Client: The target is a heavy-metal-associated domain-containing protein from a Calditrichota bacterium, with this sequence: METVITVKGMKCGGCANTVEESIKKISGVQSVSVNLESGHVTVQSNESIPQTAFEMAVSSAGFTFVKS

The starting design is a minibinder of 94 residues: SPRRRAVFRRMIAYHEEAADILGEDGESDRNLAEVLRRALDAGPERASADKIRIWRLRMEALLEFVREEGPPEARAIVDEPEYDALLDAIEALQ

Where do they meet?

Consultant: The binder's second and third helices face a site made of the target's loop around Lys11 and Cys12, its helix from Gly13 to Lys25, and the stretch from Ser59 to Thr64, where another helix ends in a loop. All structures and outcomes here are computed, not measured. Each design is compared with the template, meaning the best design so far.

Client: Does changing the binder's Ser28 to Phe improve binding?

Consultant: No, predicted binding is far worse. In helix 2, Ser28 hydrogen-bonds to the target's Lys11 and rests against its Phe63. Phenylalanine cannot make that bond and may be too bulky, though the variant has no reliable pose to confirm this.

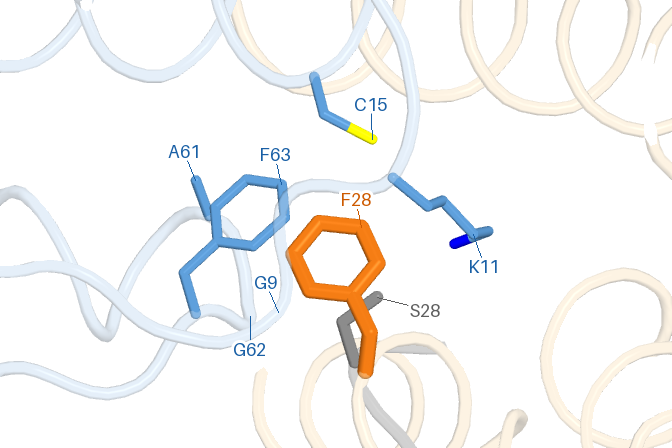
Ser28 to Phe, overlaid on the template's pose near the target's Lys11 and Phe63, with the old side chain gray, the new one orange and target residues blue. Dashes in these pictures mark polar contacts in a single prediction; a bond that most other predictions lack is treated as absent in the text.

Client: What happens with Ser28 to Tyr plus Val35 to Ala?

Consultant: Binding probably deteriorates sharply, and the binder cannot be placed with confidence. Tyrosine again puts a large ring at position 28, while alanine trims the helix 2 side chain that touches the target's Ser60. Either could contribute.

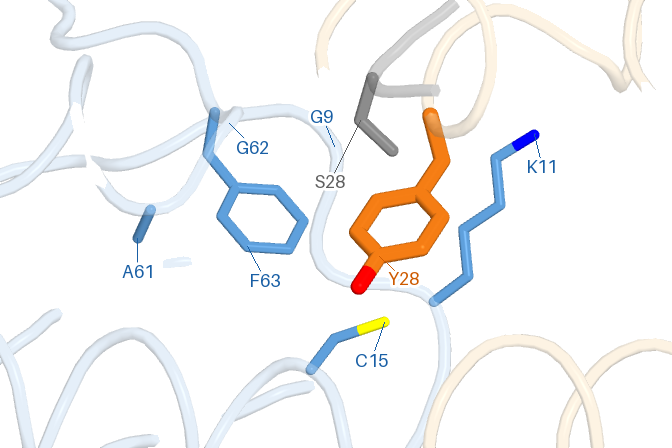
Ser28 to Tyr, with the target's Gly9, Lys11 and Phe63.

Client: Is binding lost with Asn31 to Arg?

Consultant: No, it is predicted to be preserved. This helix 2 residue still lies against the target's Gly62, but trades a hydrogen bond to that backbone for one to the target's Thr64. The exchange seems about even, and the template stays.

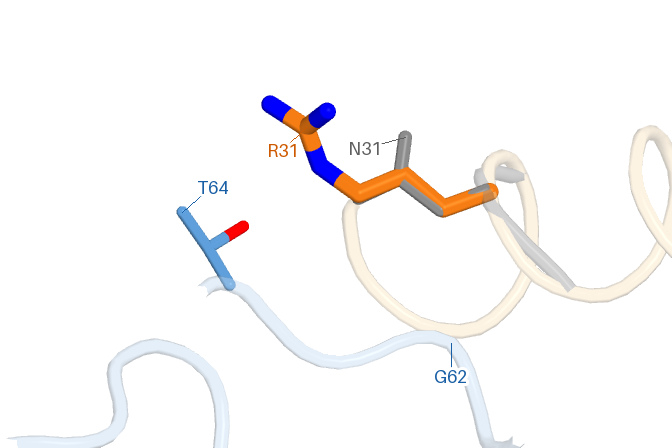
Asn31 to Arg, with the target's Gly62 and Thr64.

Client: True or false: with Ala49 to Pro and Leu63 to Arg, the binder no longer binds as well as the template.

Consultant: False; it is predicted to bind better, and this becomes the template. Neither helix 3 position has a steady target contact before or after. Elsewhere, the binder's Glu64 gains contact with the target's Cys12, and its Arg58 no longer sits near the like-charged target Lys11. The effect may be indirect, and neither substitution can be credited alone.

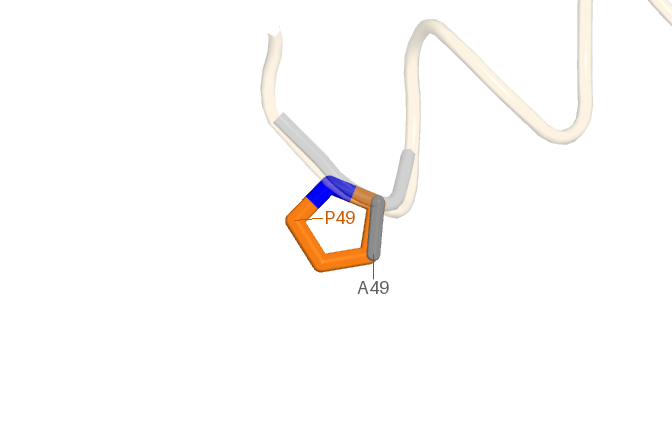
Ala49 to Pro, with no target residue close enough to be drawn.

Client: Does Ile54 to His disrupt association with the target?

Consultant: Yes, the modelled association is badly disrupted, leaving no trustworthy pose. From helix 3, Ile54 nestles against the target's Glu21, Ser22 and Ala61. A flat, polar ring presumably fits that space poorly compared with a branched hydrocarbon.

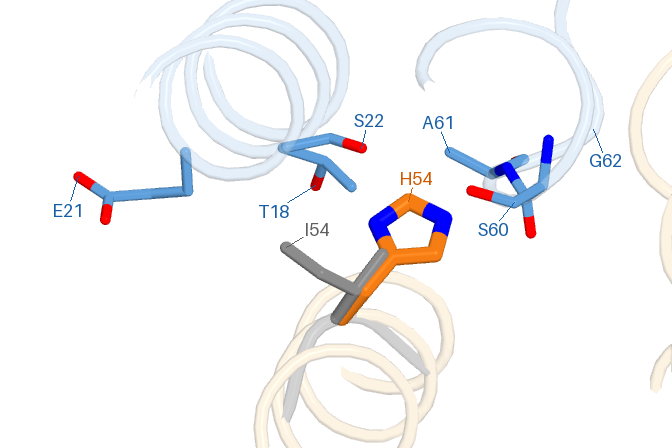
Ile54 to His, overlaid on the template's pose beside the target's Glu21, Ser22 and Ala61.

Client: Would you expect Ser28 to Asn with Ile54 to Leu to help?

Consultant: No, they should hinder engagement severely, and no dependable pose emerges. Asparagine enlarges the serine beside the target's Phe63, while leucine keeps position 54 hydrophobic but moves its branch point. Shape could matter at either place.

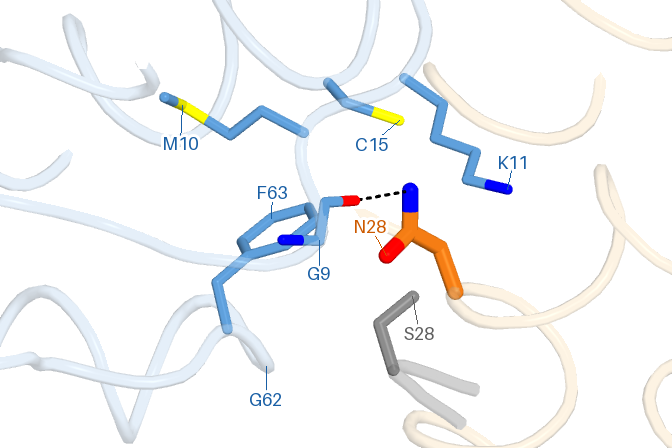
Ser28 to Asn, with the target's Gly9, Lys11 and Phe63.

Client: Does Arg58 to Asn improve binding?

Consultant: No, it makes predicted binding much worse. Arg58, in helix 3, lies along the target's Thr18, Ala61 and Phe63 and hydrogen-bonds to the backbone of that Ala61. Asparagine only grazes the surface, probably because it is too short. The binder's Val35, Leu57 and Ala61 also lose contacts, suggesting a wider loosening.

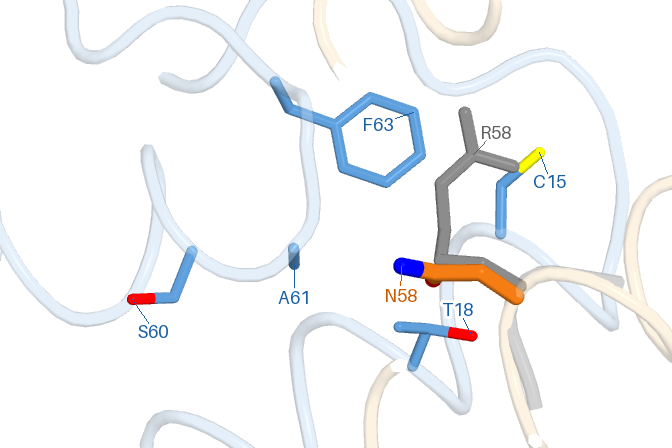
Arg58 to Asn, with the target's Thr18, Ser60, Ala61 and Phe63.

Client: What happens when the binder carries Phe65 to Val?

Consultant: Binding probably falls steeply, and the placement becomes uncertain. The ring of Phe65, in helix 3, covers the target's Lys11 and Cys12. Valine is hydrophobic too, but likely lacks the reach and flat face to do so.

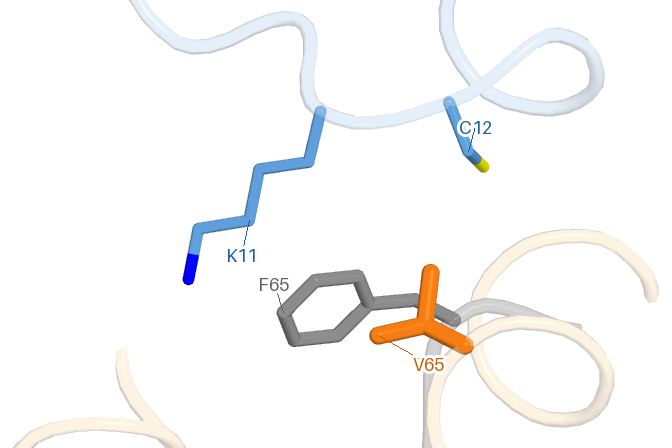
Phe65 to Val, with the target's Lys11 and Cys12.

Client: Is binding lost with Asp50 to Ser and the binder's Ala61 to Gly?

Consultant: Yes, predicted binding declines greatly, with no settled pose. Both sit in helix 3. Serine gives up a salt bridge to the target's Lys25, while glycine removes the methyl group against the target's Gly14 and Cys15 and may loosen the helix. Their effects cannot be separated here.

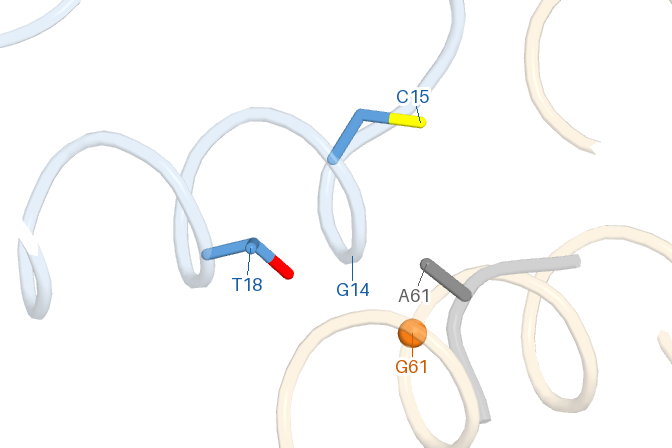
The binder's Ala61 to Gly, with the target's Gly14, Cys15 and Thr18.

Client: True or false: with Val35 to Ser, the binder no longer matches the template.

Consultant: True, it is predicted to bind less well. Valine's contact with the target's Ser60 gives way to a hydrogen bond to the target's Ser59 backbone. The binder's Asn31 also loses its backbone bond to the target, and its Glu64 leaves the target's Cys12. The new polar bond apparently cannot replace nonpolar packing.

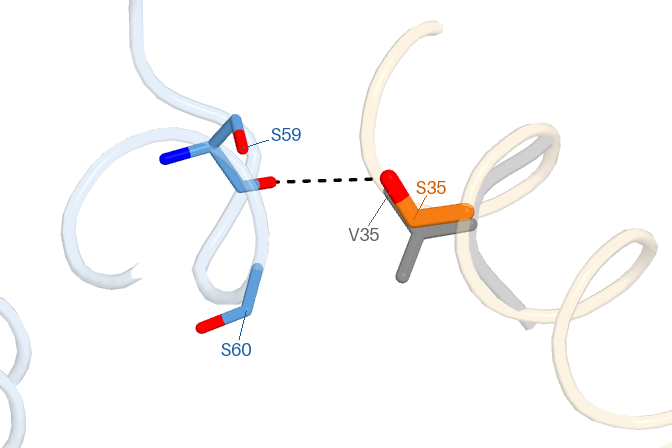
Val35 to Ser, with the target's Ser59 and Ser60.

Client: Does Phe65 to Arg disrupt association?

Consultant: Yes, heavily in the prediction, which finds no convincing pose. Arginine has the length valine lacks, but replaces the aromatic ring with a flexible chain whose positive charge could repel the target's Lys11.

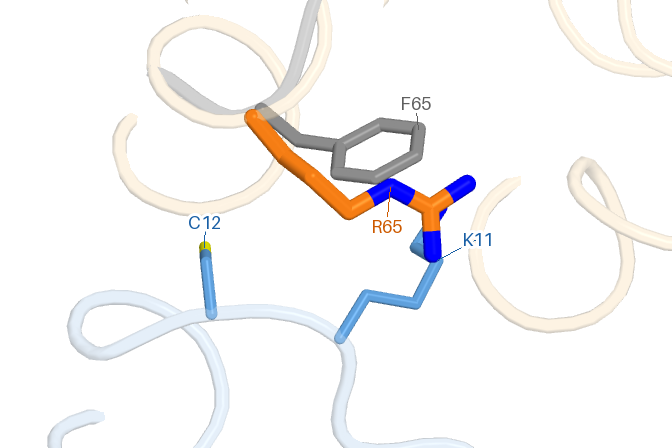
Phe65 to Arg, overlaid on the template's pose next to the target's Lys11 and Cys12.

Client: Would you expect Asp29 to Ser with Phe65 to Trp to help?

Consultant: No, they should hinder engagement greatly, and the pose is again unresolved. Asp29, in helix 2, has no steady target contact in this template, although it pairs with the target's Lys11 in the starting design. Tryptophan may be too large against the target's Lys11 and Cys12, but the lost negative charge could also matter.

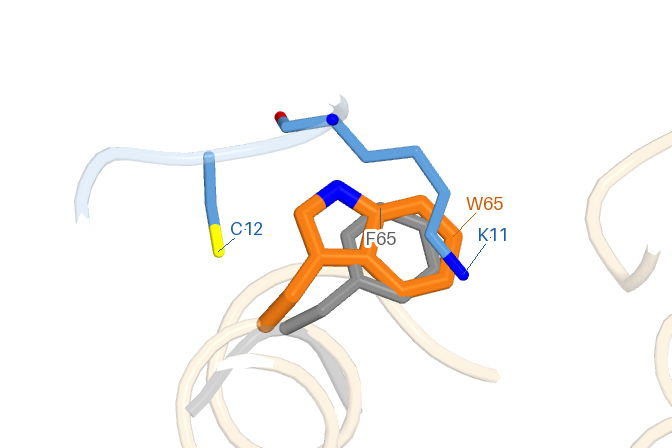
Phe65 to Trp, overlaid on the template's pose beside the target's Lys11 and Cys12.

Client: Does Asp50 to His with Arg58 to Gln improve binding?

Consultant: No, it is predicted to be roughly neutral, so the template stands. Histidine still touches the target's Lys25, without the salt bridge. Glutamine keeps contact with the target's Thr18 and Phe63, retains the bond to its Ala61 backbone and adds a hydrogen bond to Thr18. Being longer than asparagine, it seems able to do much of arginine's job, although the two substitutions might offset each other.

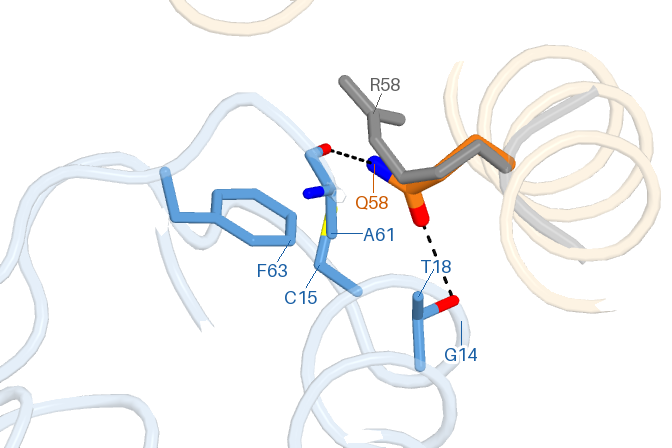
Arg58 to Gln, with the target's Thr18, Ala61 and Phe63.

Client: What happens with Glu64 to Ala?

Consultant: Binding probably deteriorates. From helix 3, Glu64 leans on the target's Cys12 and hydrogen-bonds to its Gly14 backbone, whereas alanine makes no lasting contact. The binder's Leu57, Arg58 and Ala61 lose contacts too, so glutamate may help seat the whole helix.

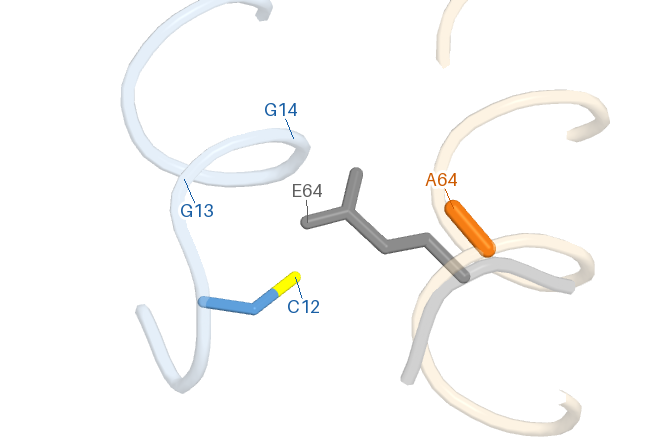
Glu64 to Ala, with the target's Cys12, Gly13 and Gly14.

Client: Is binding lost with Trp55 to Tyr and the binder's Ala61 to Gly?

Consultant: Yes, predicted binding drops a long way. In helix 3, tryptophan's ring NH can account for its hydrogen bond to the target's Ser60 backbone, and tyrosine holds no steady contact. Glycine merely brushes the target's Cys12 and Gly14, where alanine fits against Gly14 and Cys15. Both designs with this glycine fare badly, but neither isolates it.

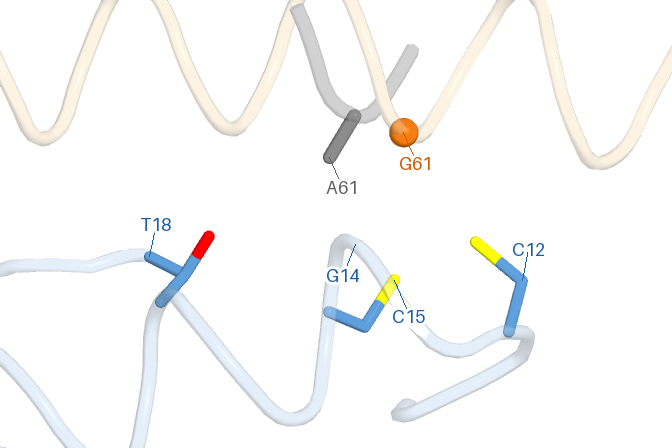
The binder's Ala61 to Gly, with the target's Cys12, Gly14 and Cys15.

Client: True or false: with Leu32 to Thr, the binder no longer binds as well.

Consultant: True, computed binding is weaker. Leu32 extends from helix 2 onto the target's Ala61 and Gly62, which threonine scarcely reaches. Such small residues leave an exposed patch that a longer hydrophobic side chain probably covers better.

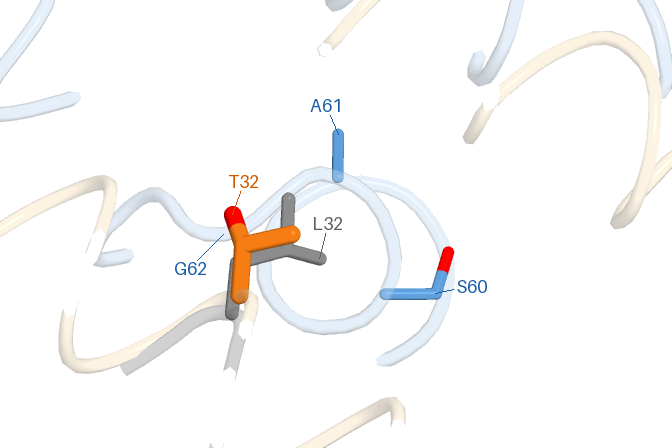
Leu32 to Thr, with the target's Ser60, Ala61 and Gly62.

Client: Does Tyr14 to Phe disrupt association?

Consultant: No, predicted association is promoted, and this design becomes the template. The residue is in helix 1 and has no steady target contact in either form, so contacts do not explain the gain. Removing the hydroxyl might suit the binder's own packing.

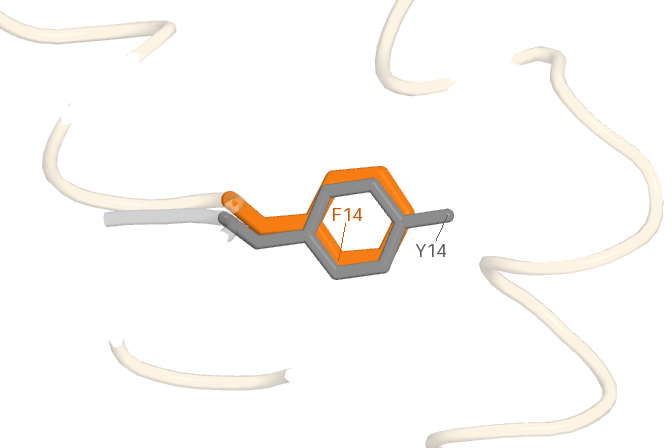
Tyr14 to Phe, with no target residue near enough to be drawn.

Client: Would you expect Asp50 to His on its own to help?

Consultant: Yes, it should help, and it is carried into the template. The salt bridge to the target's Lys25 goes, but contact remains. Exposed salt bridges often contribute little, and the ring may sit well against lysine's hydrocarbon stem. The earlier neutral pairing hints that Gln58 has a cost, though that template differs.

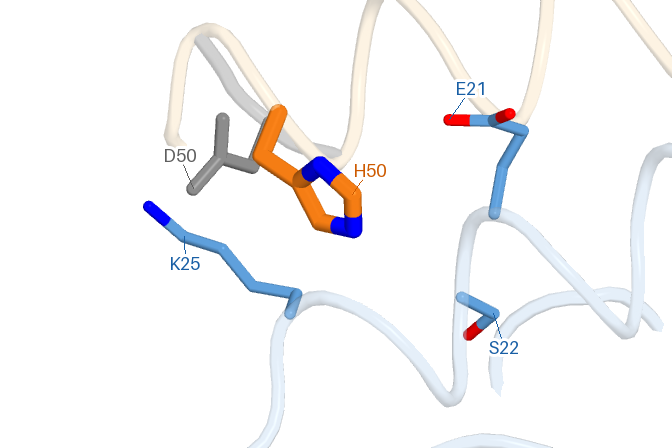
Asp50 to His, with the target's Glu21, Ser22 and Lys25.

Client: Does Ser28 to His improve binding?

Consultant: No, it makes predicted binding worse. In this template, serine hydrogen-bonds to the target's Gly9 backbone and Lys11 side chain. Histidine keeps touching the target's Gly9 and Phe63, reaches its Lys8 and bonds to its Thr64, but forfeits serine's bonds. A small polar residue seems to suit this loop best.

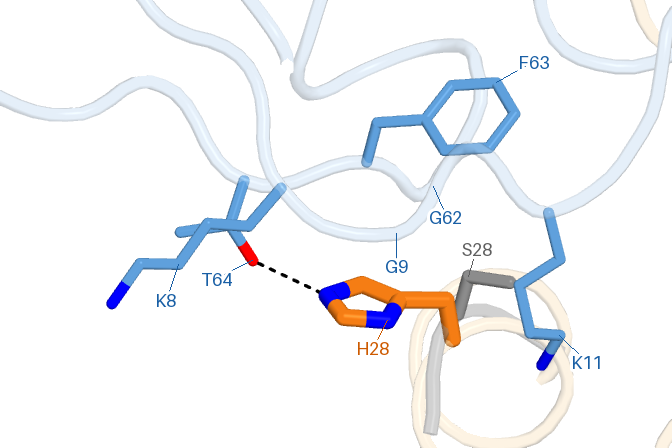
Ser28 to His, with the target's Lys8, Gly9, Lys11, Phe63 and Thr64.

Client: Which design is best overall?

Consultant: The one combining Tyr14 to Phe, Ala49 to Pro, Asp50 to His and Leu63 to Arg. Its predicted binding is far better than the starting design's, and its modelled interface is confident. Its sequence is: SPRRRAVFRRMIAFHEEAADILGEDGESDRNLAEVLRRALDAGPERASPHKIRIWRLRMEALREFVREEGPPEARAIVDEPEYDALLDAIEALQ

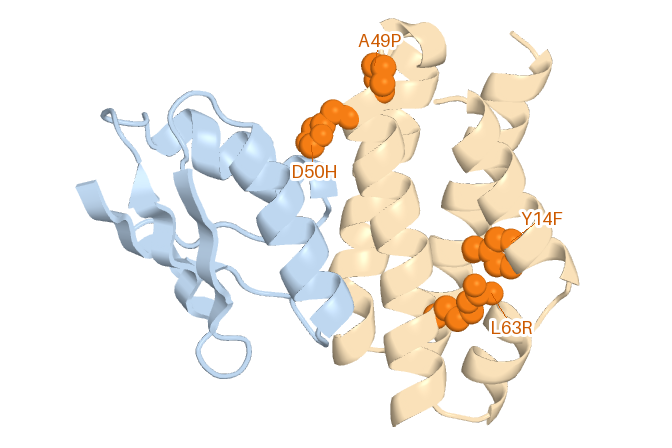
The final complex, with the target pale blue, the binder pale orange and side chains that differ from the start as orange spheres.

Client: So what does this target want from a binder?

Consultant: Along binder helix 3, the predictions favor a branched hydrophobic Ile54 near the target's Ser22 and Ala61, a long hydrogen-bonding side chain such as Arg58 across its Thr18 and Phe63, and Glu64 and aromatic Phe65 at its Lys11 to Gly14 stretch. His50 is preferred to aspartate beside the target's Lys25. The binder's Trp55 and Ala61 look worth keeping, though they change only in paired substitutions, and its untested Arg53 and Leu57 meet the target's Glu21.

Along helix 2, they favor small, polar Ser28 by the target's Lys11, which also pairs with Asp29, and hydrophobic Leu32 and Val35 over the target's Ser60 to Gly62. Binder position 31 accepts asparagine or arginine.

They disfavor large rings at binder position 28, histidine at 54, valine or arginine at 65, and short replacements at 32, 58 and 64, along with serine at 35. The predicted gains come from leaving those close fits intact while changing position 50 and residues that have no steady contact with the target.